Interviewer: Which surface does this minibinder cover on its target, a GIY-YIG domain-containing protein from Thermotogae? Here are the sequences.

Target: MAGLLSYNIYIMDYNKGDYIVLLFLREAAEVSSSKKKWHLESGYYLYVGSAMNSLTERVKRHLLEEKKKHWHIDFLREKAEVLAVLLLPAKTSNEEELSNLISNYCIAVPGFGASDCKTDSNLYRVGFGCIEKVFSSIVGKWRD

Starting binder: MRRVRIRLASPEEAAELLARGAEVSSAEGSGVRLTLLRSEDDGLLYLYVEDDDPDDDAPPSPEDIIFILKDDEGEFVPFRLRRRR

Designer: It covers an exposed strand around target V85 and L87, and the helical stretch from F128 to R143. Every structure and binding effect here comes from computation rather than experiment. Edited residues are the binder's, and the residues they touch are the target's.

Interviewer: D51 forms a salt bridge with R143, and R84 lies against that same arginine. With D51->R and R84->D, is the predicted binder stronger or weaker?

Designer: Much weaker, with no reliable placement on the target. Trading an established salt bridge for repulsion may be responsible, but the edits can't be separated.

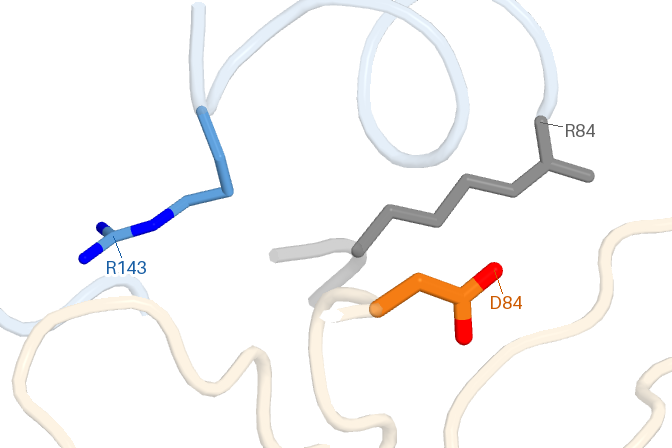
R84->D near target R143, with the old side chain gray, the new one orange and target residues blue. Dashes in these pictures mark polar contacts in a single prediction; the discussion ignores those that don't recur across predictions.

Interviewer: V4 rests against F24, E81 and L83. Does V4->L give the target a stronger predicted partner?

Designer: Yes, and this becomes the working design. Leucine keeps F24 and adds a backbone hydrogen bond to E81, while binder R2 bonds to R26 and binder R3 pairs with E65. The longer side chain probably seats this loop better.

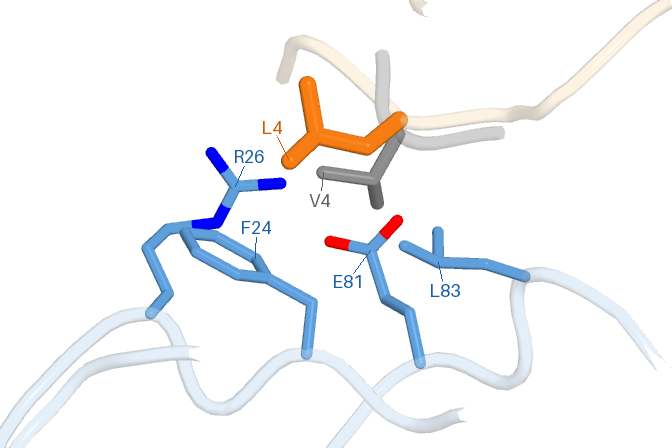
V4->L with target F24, R26, E81 and L83.

Interviewer: L81 touches V139. How would L81->M change modelled engagement?

Designer: It weakens it. Methionine reaches R143 too, but binder E28 and G29 lose backbone bonds to S136. Branched leucine may hold the region more steadily.

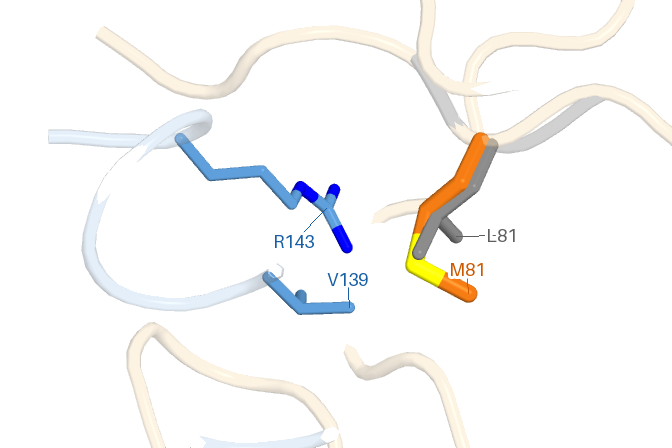
L81->M with target V139 and R143.

Interviewer: S25 hydrogen-bonds to E132, K133 and the G129 backbone. Is S25->V predicted to be stronger or weaker?

Designer: Far weaker, and no dependable pose emerges. Valine has no hydroxyl, so it presumably crowds those polar groups without satisfying them.

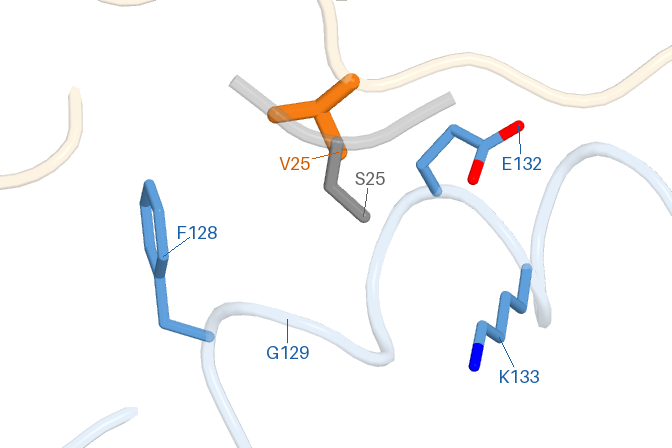
S25->V with target G129, E132 and K133.

Interviewer: R38 bonds to Y44 and touches F128, while P62 meets D13 and Y14. Do R38->S and P62->E make a stronger predicted partner?

Designer: No, a much weaker one. Serine loses the Y44 bond, and glutamate puts a negative charge beside D13. Either could hurt.

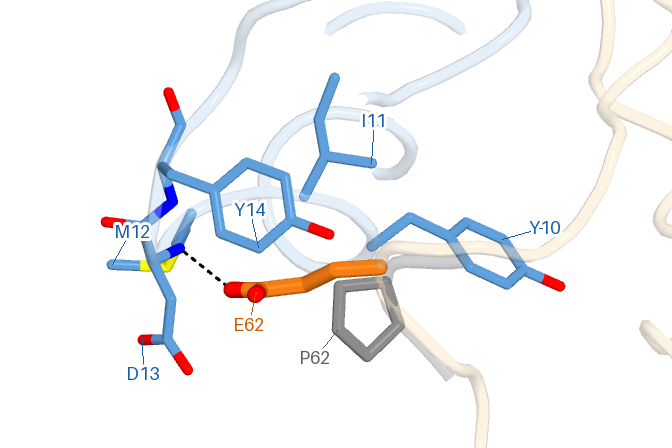
P62->E with target D13 and Y14.

Interviewer: L4 contacts F24 and E81, L36 contacts F128 and I131, and D53 grazes R143. What do L4->E, L36->W and D53->Q do to modelled engagement?

Designer: They weaken it sharply, and the binder shifts. Glutamate moves to Y44, tryptophan moves to E132 and F135, and glutamine finds no lasting contact. Charge and bulk may be poor substitutes for the two leucines.

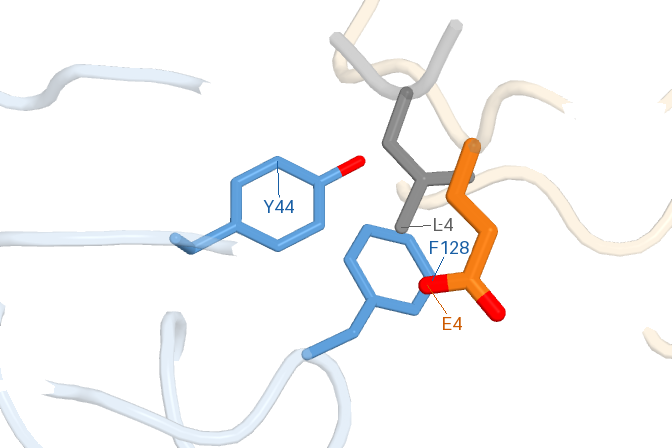
L4->E with target Y44 and F128, the old binder laid onto the new pose.

Interviewer: A27 touches E132 and K133, F76 touches L63 and V82, and R84 touches R143. Is the A27->P, F76->Y, R84->A variant predicted to be stronger or weaker?

Designer: Weaker. Tyrosine adds a bond to the V82 backbone, but the pose moves, proline lands on V139 and alanine loses contact. Proline may distort its strand, though that effect isn't isolated.

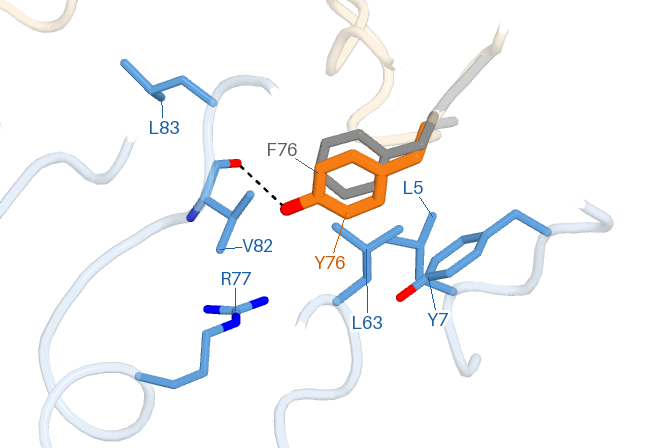
F76->Y with target L63 and V82.

Interviewer: R2's backbone bonds to R26, I66 pairs with and rests on L87, and L81 touches V139. Do R2->Y, I66->E and L81->E give a stronger predicted partner?

Designer: No, a far weaker one, without a trustworthy pose. Placing two carboxylates against hydrophobic surface is a plausible cause.

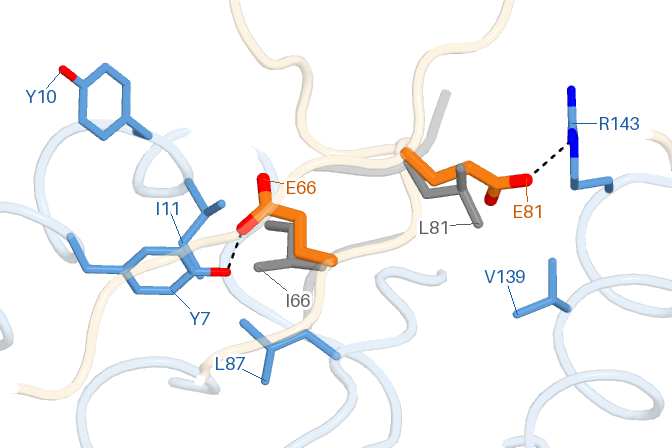
I66->E and L81->E with target L87, V139 and R143.

Interviewer: R2 has that R26 bond, and P78 has no lasting contact. How would R2->L and P78->V change modelled engagement?

Designer: They weaken it greatly. Leucine only brushes R26, and valine only brushes the target's L4. The binder's links to E65 and E81 disappear, suggesting a loosened N-terminal loop.

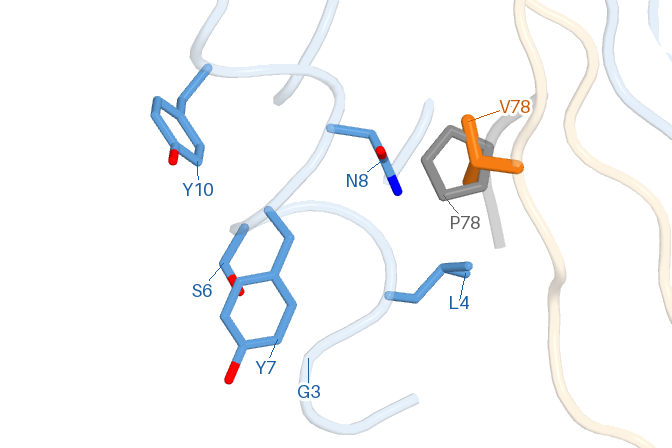
P78->V with target L4, Y7 and Y10.

Interviewer: A27 meets E132 and K133, P60 has no regular partner, and I66 sits on L87. Are A27->Y, P60->F and I66->V predicted to make it stronger or weaker?

Designer: Much weaker. Phenylalanine gains contacts from I9 to M12, but the binder shifts, tyrosine lands on S136 and valine keeps only the L87 backbone pairing. The new contacts apparently don't repay the disturbance.

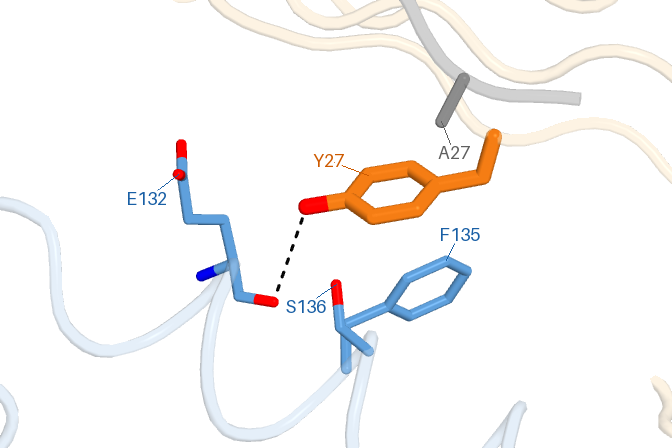
A27->Y with target E132, F135 and S136, the old binder laid onto the new pose.

Interviewer: A27 again lies on E132 and K133, and G29's backbone bonds to S136. Do A27->S and G29->A offer a stronger predicted partner?

Designer: Yes, and both enter the working design. Serine hydrogen-bonds to E132, while alanine gives up the S136 bond and skims S136, V139 and G140. A small hydroxyl likely suits the glutamate, though the edits share the credit.

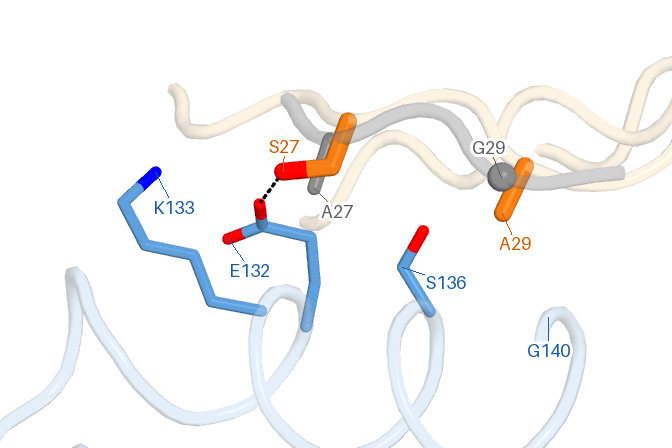
A27->S and G29->A with target E132, K133, S136 and G140.

Interviewer: R3 pairs with E65 and touches E81, while R5 grazes L83. How would R3->K and R5->A change modelled engagement?

Designer: They leave it about the same, so neither is kept. Lysine preserves the salt bridge and alanine still grazes L83, suggesting either positive side chain can serve E65.

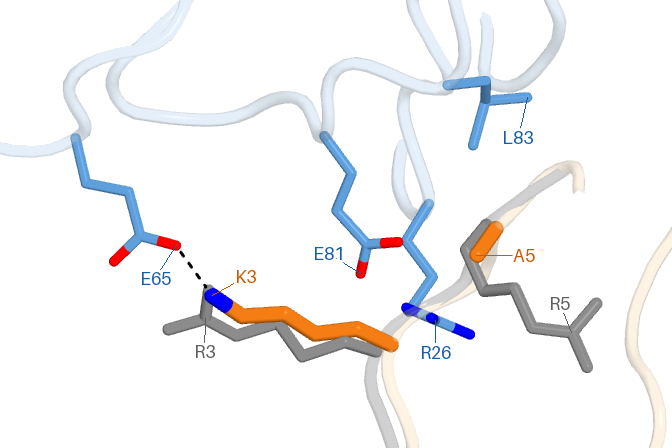
R3->K and R5->A with target E65, E81 and L83.

Interviewer: R3 has those same partners, I6 touches L83, and P54 has no stable contact. With R3->K, I6->M and P54->A, is the predicted binder stronger or weaker?

Designer: Stronger, and all three join the working design. Lysine and methionine keep the old partners, and alanine just reaches R143. Elsewhere, binder E63 gains Y14 and binder L81 gains R143. These modest changes don't clearly explain the improvement.

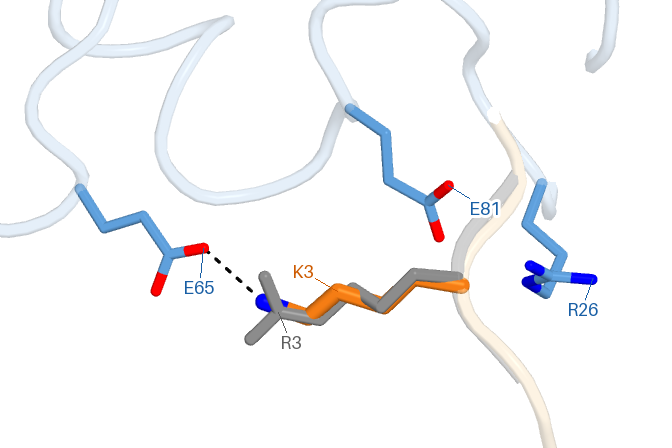
R3->K with target R26, E65 and E81.

Interviewer: M6 touches L83, and S27 bonds to E132. Do M6->I and S27->A yield a stronger predicted partner?

Designer: No, a far weaker one. Isoleucine touches L83 and A84, while alanine rests on E132 and K133 without the hydrogen bonds. At least one of methionine and serine evidently matters, perhaps serine through its hydroxyl.

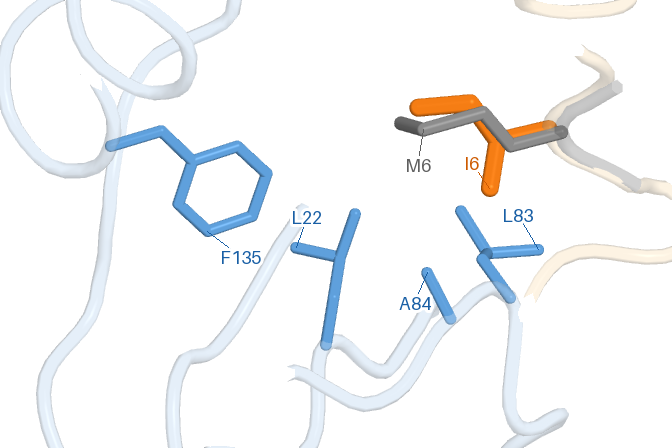
M6->I with target L22, L83, A84 and F135.

Interviewer: V32 lies against V139 and R143. What does V32->D do to modelled engagement?

Designer: It weakens it. Aspartate holds no contact, even with R143, and binder S30 loses that arginine too. The site seems to favor nonpolar packing over an opposite charge.

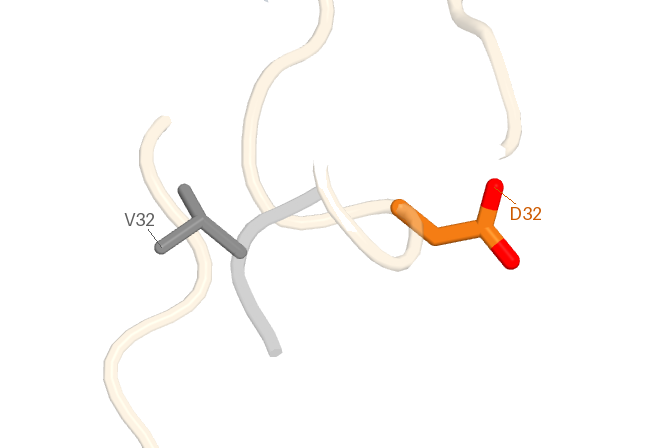
V32->D, the old binder laid onto the new pose, with no target residue close enough to be drawn.

Interviewer: L4 touches F24 and L83 and bonds to E81, while R80 touches Y10. Is the L4->N, R80->W variant predicted to be stronger or weaker?

Designer: Weaker. Tryptophan adds Y7, but asparagine retains only F24, and binder K3 loses its E65 salt bridge. A polar residue may anchor this loop less well.

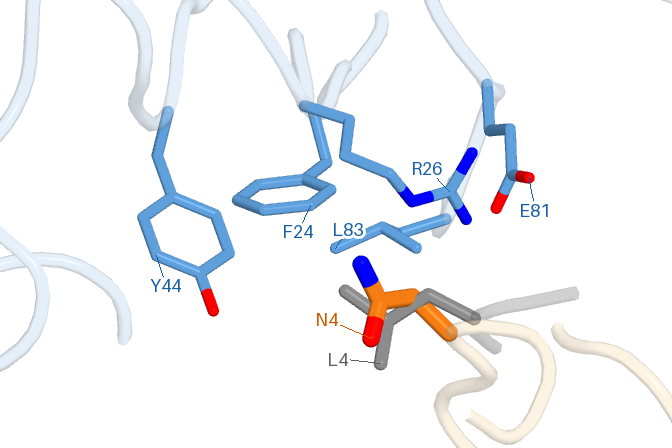
L4->N with target F24, E81 and L83.

Interviewer: A29 skims S136, V139 and G140, while R38 bonds to Y44 and touches F128. Do A29->G and R38->I give a stronger predicted partner?

Designer: No, a weaker one. Glycine regains the S136 backbone bond, and isoleucine keeps F128 but loses Y44. Both variants replacing R38 lose that bond, hinting that it matters, though each carries another edit.

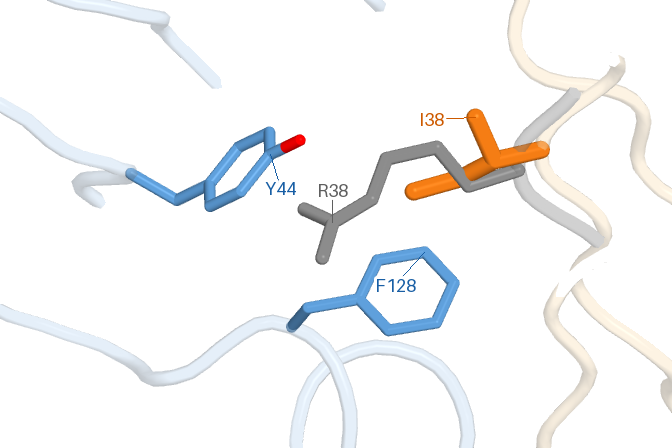
R38->I with target Y44 and F128.

Interviewer: Which design comes out best overall?

Designer: The one carrying R3->K, V4->L, I6->M, A27->S, G29->A and P54->A. It has a confident modelled interface and is predicted to bind far better than the start.

Its sequence: MRKLRMRLASPEEAAELLARGAEVSSSEASGVRLTLLRSEDDGLLYLYVEDDDADDDAPPSPEDIIFILKDDEGEFVPFRLRRRR

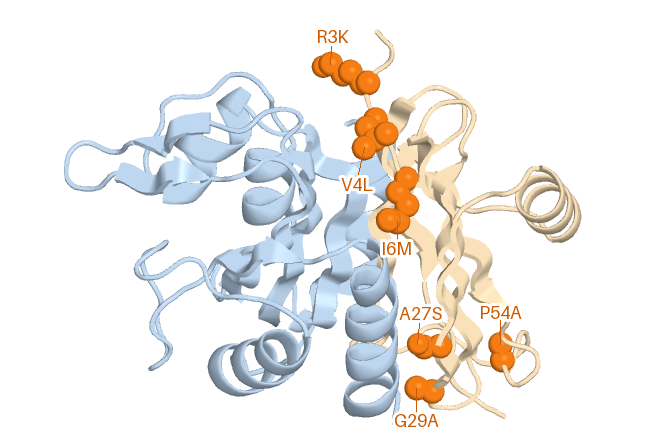
The whole final complex, target pale blue and binder pale orange, with side chains that differ from the start as orange spheres.

Interviewer: What does this target want from a binder?

Designer: The predictions favor a hydrophobic center, with binder I66 and I68 pairing along target L87 and V85, and binder V32, L34, L36, F67 and L81 covering the helical face. They favor leucine at binder position 4 against target F24, with methionine at 6 against L83.

Around that center, they favor small hydroxyls at binder 25 and 27 for target E132, a positive charge at 3 for E65, and probably arginine at 38 for Y44 and aspartate at 51 for R143. They disfavor valine at 25, methionine at 81 and aspartate at 32. Less certainly, since the edits came in groups, they argue against acids on other hydrophobic patches or beside target D13, and against bulky residues at binder 27 and 36.